# Tuning a minibinder against MntR

The target is the bacterial transcriptional regulator MntR.

Target sequence: METKPHPPCPYPDVPSAEKHAHNFKRVRDAHRREIVEDYVEMIAELARVQDDVRTSHLAERFGVSNATVTNRVQRLVGDGLIEDAPYQPLVLTEKGRTIAQESRRRHVLVRDFLIALGVDPDIAEADTEGIEHHVSEETLAAFARFVDRGSAATETTAI

Starting binder sequence: HSSSDDDLEEFEEELEEAREEIRKVLKKAGDDDDDDQIEKLEEQKAKVIELILKLIKKIIDSDDPEERKKLIKIFKSFISLIKLIKEALDEKDS

Computed backbone of the complex, before any changes:
Amino acid sequence: METKPHPPCPYPDVPSAEKHAHNFKRVRDAHRREIVEDYVEMIAELARVQDDVRTSHLAERFGVSNATVTNRVQRLVGDGLIEDAPYQPLVLTEKGRTIAQESRRRHVLVRDFLIALGVDPDIAEADTEGIEHHVSEETLAAFARFVDRGSAATETTAI
Amino acid sequence: HSSSDDDLEEFEEELEEAREEIRKVLKKAGDDDDDDQIEKLEEQKAKVIELILKLIKKIIDSDDPEERKKLIKIFKSFISLIKLIKEALDEKDS
């Protein structure tokens, strides 16, 4: 009995299609939240340099299809992050702007920390996108303190 | 007492283990269960991110410039794994 192999268990508590689908949904939802933050941040950034932010501009920046961007934007509209205004430029709601501002703050803090560690600025920009969504407020505060301490020590470079 | 060498070896071992686990998941990409593969990739991403955050704390606390350089090198390798995982996940999402 103790040598019984670890076969698939046919009993009711073995992972079912419903349990497997629930775990997959949880993983997709985590990935979707990262996409949300990236999209609202990109819309906010583009709006600072141009008046007409379109799905095609997002597709170019993210390197994905226009169909993918259109689907993602429609979800953001449904979440109340983009104004529901068909055929108009993309405009963030107040809720969307708040998320974009927080995402941008996190991005800058992580990037500046990586640069302070001696990562080349172009590489730091790309590396930031890999981890920025996962950094807690406690860790961000530590990054900010680290960067401020280094900045105070080299004070002349900002001036 | 220099605990820094033990930390470096531990992180290097964790990096190699993560590389091997990710390689196994990606090699099974030709197999037919995309949902299982996505779940395994997200689990590996979460593990690598935890290691990155732990490594960052060690980098911040390090007083030895040579130790810090070695820790940063390991950190960059972990970031490369995150990028690899994200690329694989994006392919599945399309």
């Amino acid at each position: 009995m103790e040598t019984k192999p670890h076969p698939p268990c046919p009993y009711p508590d073995v992972p079912s299609a419903e349990k497997h689908a629930h775990n997959f949904k949880r993983v997709r939802d985590a990935h979707r939240r990262e996409i949300v933050e990236d999209y609202v941040e990109m819309i906010a950034e583009l709006a600072r340099v141009q008046d007409d932010v379109r799905t095609s501009h997002l597709a170019e920046r993210f390197g994905v299809s226009n169909a993918t961007v259109t689907n993602r934007v429609q979800r953001l509209v449904g979440d109340g992050l983009i104004e529901d205004a068909p055929y108009q430029p993309l405009v963030l709601t107040e809720k969307g702007r708040t998320i974009a501002q927080e995402s941008r703050r996190r991005h800058v803090l992580v990037r500046d920390f990586l640069i302070a560690l001696g990562v080349d600025p172009d590489i730091a920009e790309a590396d930031t996108e890999g981890i920025e969504h996962h950094v807690s407020e406690e860790t961000l505060a530590a990054f900010a303190r680290f960067v401020d301490r280094g900045s105070a020590a080299t004070e002349t470079t900002a001036i | 007492h220099s605990s820094s060498d033990d930390d470096l070896e531990e992180f290097e071992e964790e990096l190699e283990e993560a590389r091997e686990e990710i390689r196994k998941v990606l090699k099974k990409a030709g197999d037919d269960d995309d949902d299982d593969q996505i779940e395994k990739l997200e689990e590996q991403k979460a593990k690598v991110i935890e290691l990155i955050l732990k490594l960052i704390k060690k980098i911040i606390d390090s007083d030895d410039p040579e130790e810090r350089k070695k820790l940063i090198k390991i950190f960059k390798s972990f970031i490369s794994l995150i990028k690899l995982i994200k690329e694989a996940l994006d392919e599945k999402d399309s």

All structures and binding outcomes described here were computed, not measured.

## Trial 1: E42L/S94D

Binder E42, in helix 2, rested on target V27, while the terminal S94 had no stable partner. With E42L/S94D, the binder was predicted to bind MntR more readily, and it became the parent sequence. L42 reached target R28 and H31 as well as V27, and D94 hydrogen-bonded to target T68. Leucine probably suited the nonpolar parts of this patch, though either substitution could have helped.

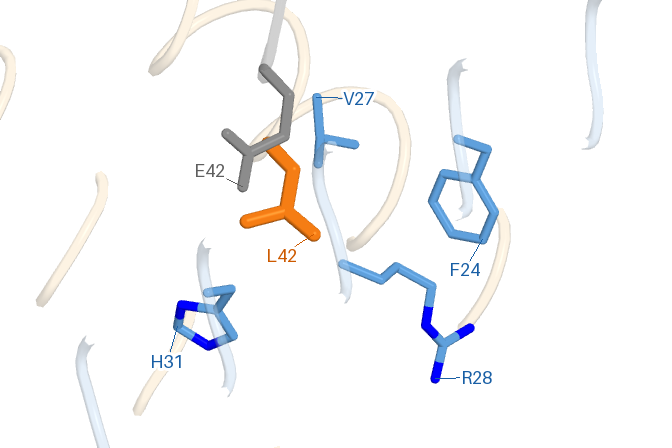
E42L beside target V27, R28 and H31, with the old side chain gray, the new one orange and target residues blue. These views use one predicted model apiece and draw its polar contacts as dashes; the description keeps to bonds found in a majority of the models.

## Trial 2: I56M/K83R/D94S

Binder I56 in helix 2 touched target F113 and F143, K83 in helix 3 paired with target D127, and D94 bonded to target T68. The variant was expected to bind about as well as the parent sequence, which was retained. M56 added target I131 and R83 kept the salt bridge, but S94 only grazed T68 and binder K86 lost its bridge to target E129. Gains and losses may have cancelled.

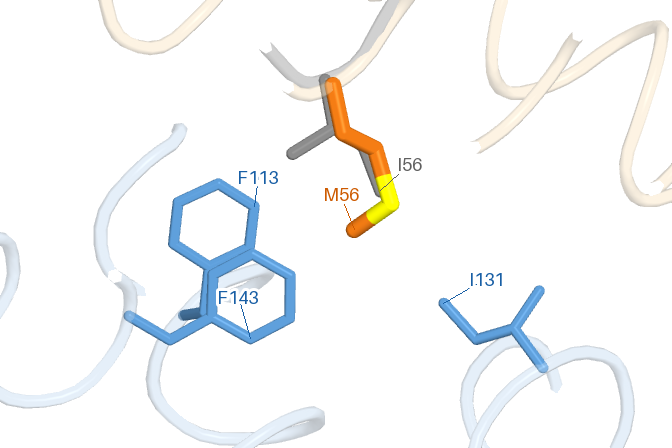
I56M with target F113, I131 and F143.

## Trial 3: E43H/R68F/I79Y

Binder E43 brushed target H20. In helix 3, R68 sat near the similarly charged target R149, and I79 lay against target D127 and I131. The variant lost predicted affinity and was dropped. H43 had no steady contact, F68 met target L117, and Y79 added hydrogen bonds to the target backbone at A126 and D127. Despite new contacts elsewhere, binder K83 lost its bridge to D127, perhaps displaced by the bulky tyrosine.

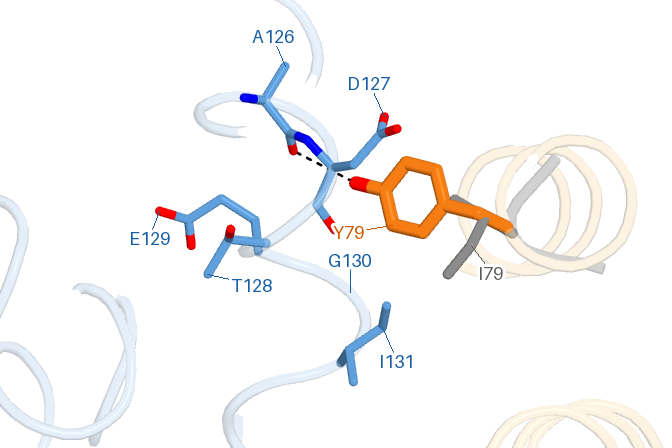
I79Y with target residues A126 through I131.

## Trial 4: L42Y/R68Y/D90G

Binder L42 covered target V27, R28 and H31, R68 lay near target R149, and D90 in helix 3 had no regular partner. The variant was modelled as a worse binder than the parent sequence. Y42 hydrogen-bonded to H31 but left R28, Y68 met target F146, and binder contacts with target I131 and E129 were lost. Tyrosine may have fitted poorly at 42, or glycine may have loosened helix 3.

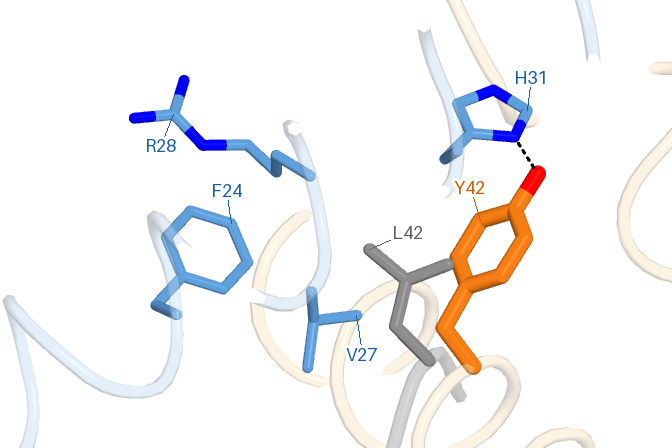
L42Y with target V27, R28 and H31.

## Trial 5: E39D/E43V/D90Q

In binder helix 2, E39 leaned on target F24 and E43 skimmed target H20, while D90 remained unengaged. Predicted binding after E39D/E43V/D90Q was stronger, and all three were carried forward. D39 kept F24 and formed a salt bridge with target R28, V43 also settled against F24, and Q90 grazed target F62 and V64. Charge pairing beside a better-covered aromatic ring is a plausible explanation, but no substitution was tested alone.

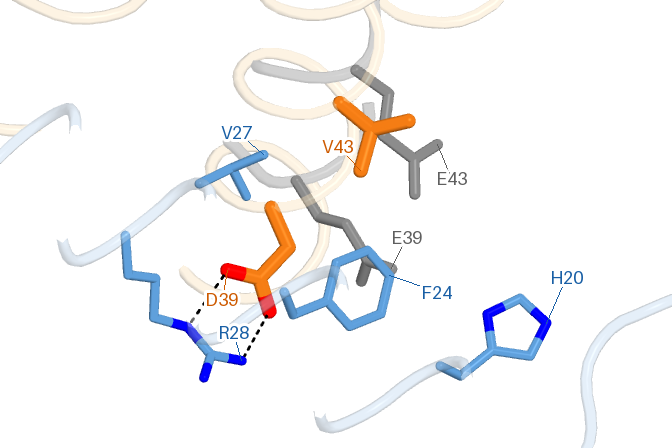
E39D/E43V with target H20, F24, V27 and R28.

## Trial 6: L42V/L53K

Binder L42 spanned target V27, R28 and H31, and L53, further along helix 2, just reached target H134. Carrying L42V/L53K, the binder was predicted to bind less readily. V42 lost R28, K53 still only brushed H134, and other contacts shifted both ways. Valine may have been too short, or lysine's charge unwelcome at the edge of the interface.

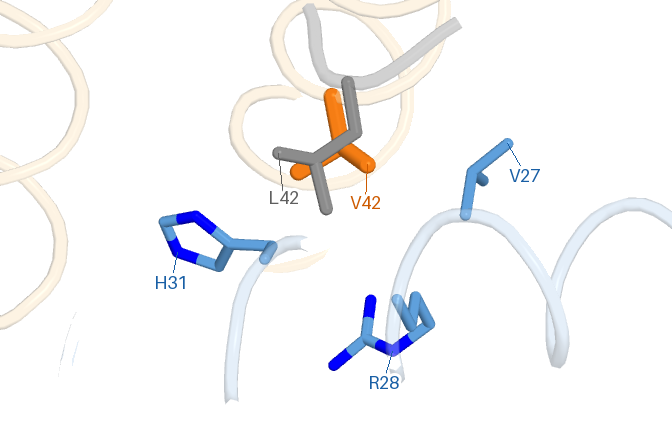
L42V with target V27, R28 and H31.

## Trial 7: I49T/I52V/R68K

Binder I49 and I52, in helix 2, rested on target H134 and I131 respectively, and R68 now lay against target F146. The variant was expected to bind less avidly than the parent sequence. T49 kept its contact, but V52 and K68 scarcely reached their partners. The smaller side chains probably buried less nonpolar surface.

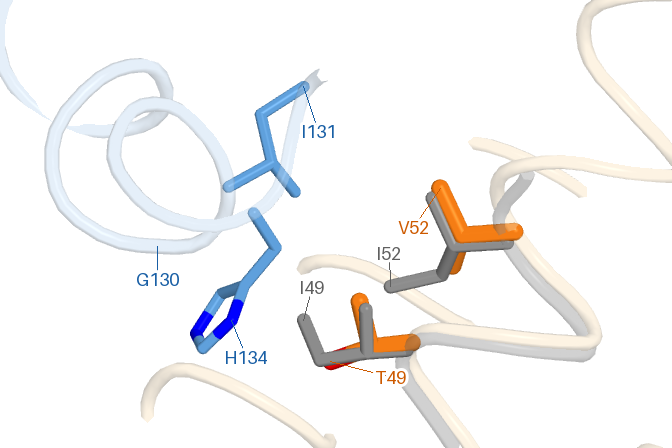
I49T/I52V with target G130, I131 and H134.

## Trial 8: E20V/I60N

Binder E20 in helix 1 made no lasting contact, whereas I60 in helix 2 nestled among target F113, F143 and F146. The variant lost computed affinity. V20 stayed off the interface, N60 retained only F146, and binder D93 and D94 lost hydrogen bonds. A polar amide was probably a poor match for the aromatic cluster.

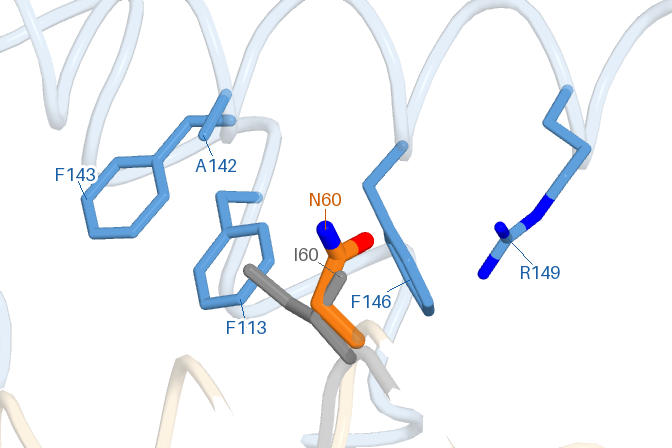
I60N with target F113, F143 and F146.

## Trial 9: I60V/R68G

Binder I60 touched those same phenylalanines and shared target F146 with R68. The variant was a worse predicted binder than the parent sequence. V60 no longer reached target F143, and G68 had no stable contact. Size may matter at 60 alongside hydrophobicity, although the glycine could also explain the loss.

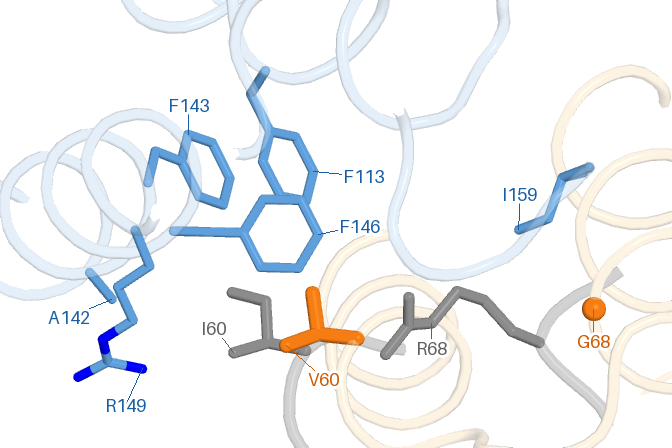
I60V/R68G with target F113, F143, F146 and R149.

## Trial 10: R23Y/I59E

Binder R23 in helix 1 had no consistent partner, while I59 in helix 2 sat against target L117. Predicted binding after R23Y/I59E was far weaker. The binder could not be placed reliably on the target, leaving no contacts to interpret. A charge forced against leucine is one possible cause.

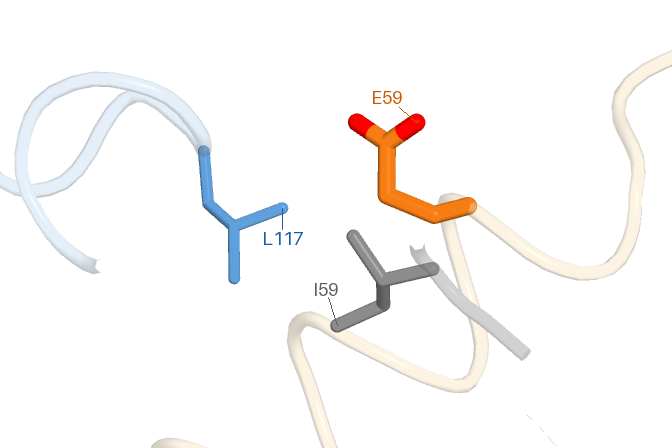
I59E with target L117.

## Trial 11: I56F

In the parent sequence, unchanged since trial 5, I56 contacted target F113 and F143. With I56F, the binder was predicted to bind more readily, and the substitution was kept. F56 held both partners and added target L114 and I131, although binder D93 lost its hydrogen bond to target H31. As the only change, F56 earned the credit. Its ring probably filled this hydrophobic pocket more fully than isoleucine or methionine.

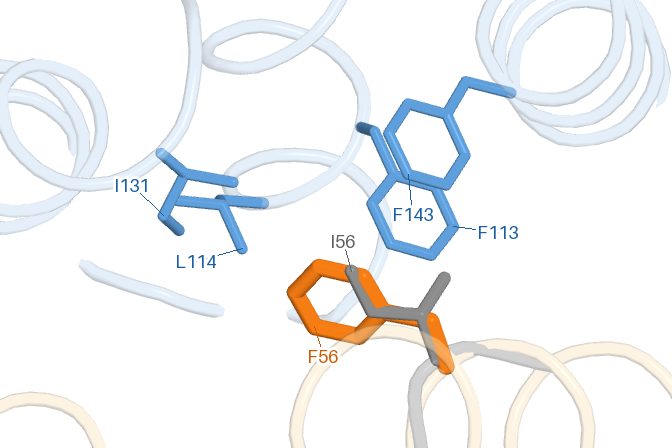
I56F with target F113, L114, I131 and F143.

## Trial 12: E10D/L42T/F56S

Binder E10 in helix 1 lay off the interface, L42 covered target V27, R28 and H31, and F56 occupied the hydrophobic pocket. The variant was expected to bind far less avidly than the parent sequence. T42 lost target R28, and S56 lost target L114 and I131. Small polar residues at both sites likely cost more than the contacts gained elsewhere could repay.

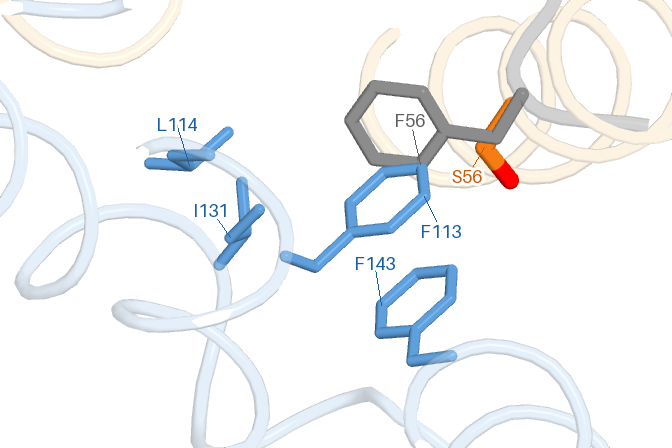
F56S with target F113, L114, I131 and F143.

## Trial 13: I49T/K83V

Binder I49 lay on target H134, and K83 formed a salt bridge with target D127. The variant lost a great deal of predicted affinity. T49 still touched H134, but V83 had no steady partner. Losing the charge pair, which arginine had preserved, is a likely cause. However, I49T also featured in trial 7 and may have contributed.

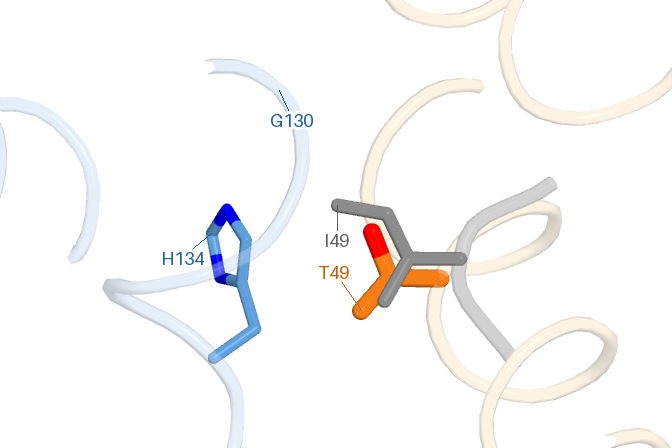
I49T with target G130 and H134.

## Trial 14: L53M/D93E

Binder L53 only skimmed target H134 and T139, and D93, at the end of helix 3, paired with target R72. The variant was modelled as a better binder than the parent sequence and replaced it. M53 settled onto target V135, while E93 kept the salt bridge and both touched and hydrogen-bonded to target H31. Extra reach may have helped at either site.

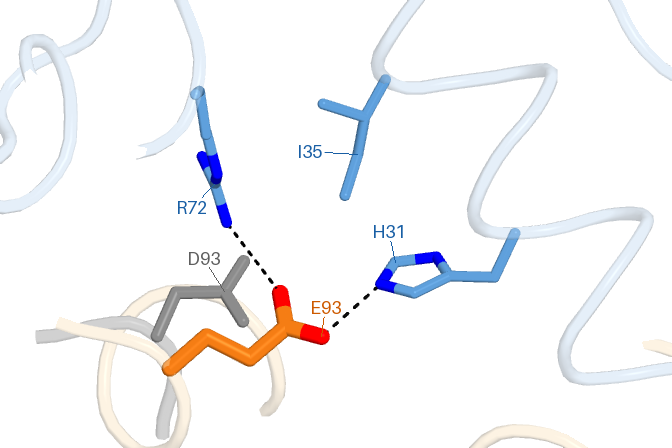
D93E with target H31, I35 and R72.

## Trial 15: D39N/K69R

Binder D39 touched target F24 and paired with target R28, while K69 in helix 3 had no stable contact. Predicted binding after D39N/K69R was about the same, so the parent sequence stood. N39 kept F24 and hydrogen-bonded to R28, and R69 stayed unengaged. Binder D35 picked up a salt bridge to R28, which may have compensated.

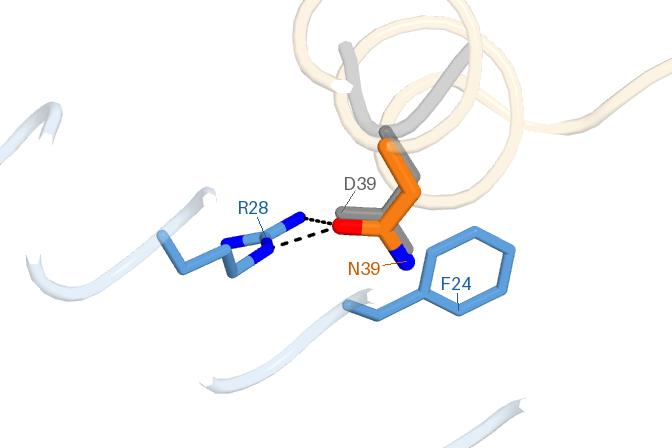
D39N with target F24 and R28.

## The final design

The best design came from trial 14 and carried E39D/L53M/I56F/D90Q/D93E/S94D together with E42L/E43V. It was predicted to bind far better than the starting binder, through a confidently modelled interface.

Final binder sequence: HSSSDDDLEEFEEELEEAREEIRKVLKKAGDDDDDDQIDKLLVQKAKVIELIMKLFKKIIDSDDPEERKKLIKIFKSFISLIKLIKEALQEKED

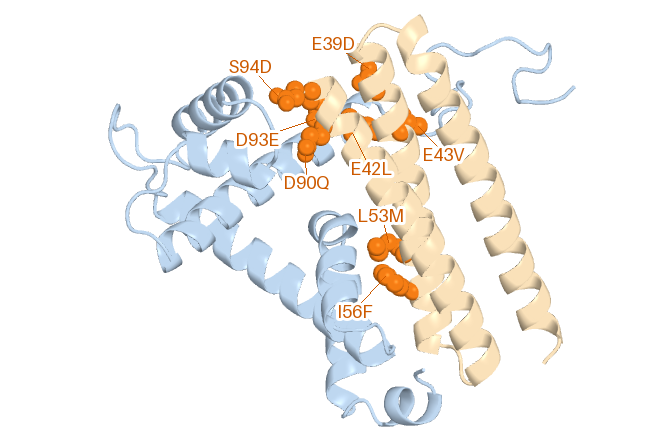
The final complex, with the target pale blue, the binder pale orange and side chains that differ from the start as orange spheres.

## What MntR wants from a binder

The predictions favor large hydrophobic side chains along binder helix 2. The clearest case is phenylalanine at 56, against target F113, L114, I131 and F143. Around it, they favor isoleucine at 49, 59 and 60 and methionine at 53. At a second patch, binder L42 and V43 cover target V27 and F24, with an acidic or hydrogen-bonding residue at 39 facing target R28.

On helix 3, the favored design keeps I72, F75, I79 and I82 nonpolar and rests R68 on target F146. It offers a positive charge at 83 for target D127, glutamate at 93 for target R72 and H31, and a terminal aspartate for target S65 and T68.

Most substitutions were tested in groups, so the warnings are tentative. The predictions argue against shrinking the hydrophobic anchors or making them polar, placing a charge at 53 or 59, putting tyrosine at 42 or 79, and removing the positive charge at 83.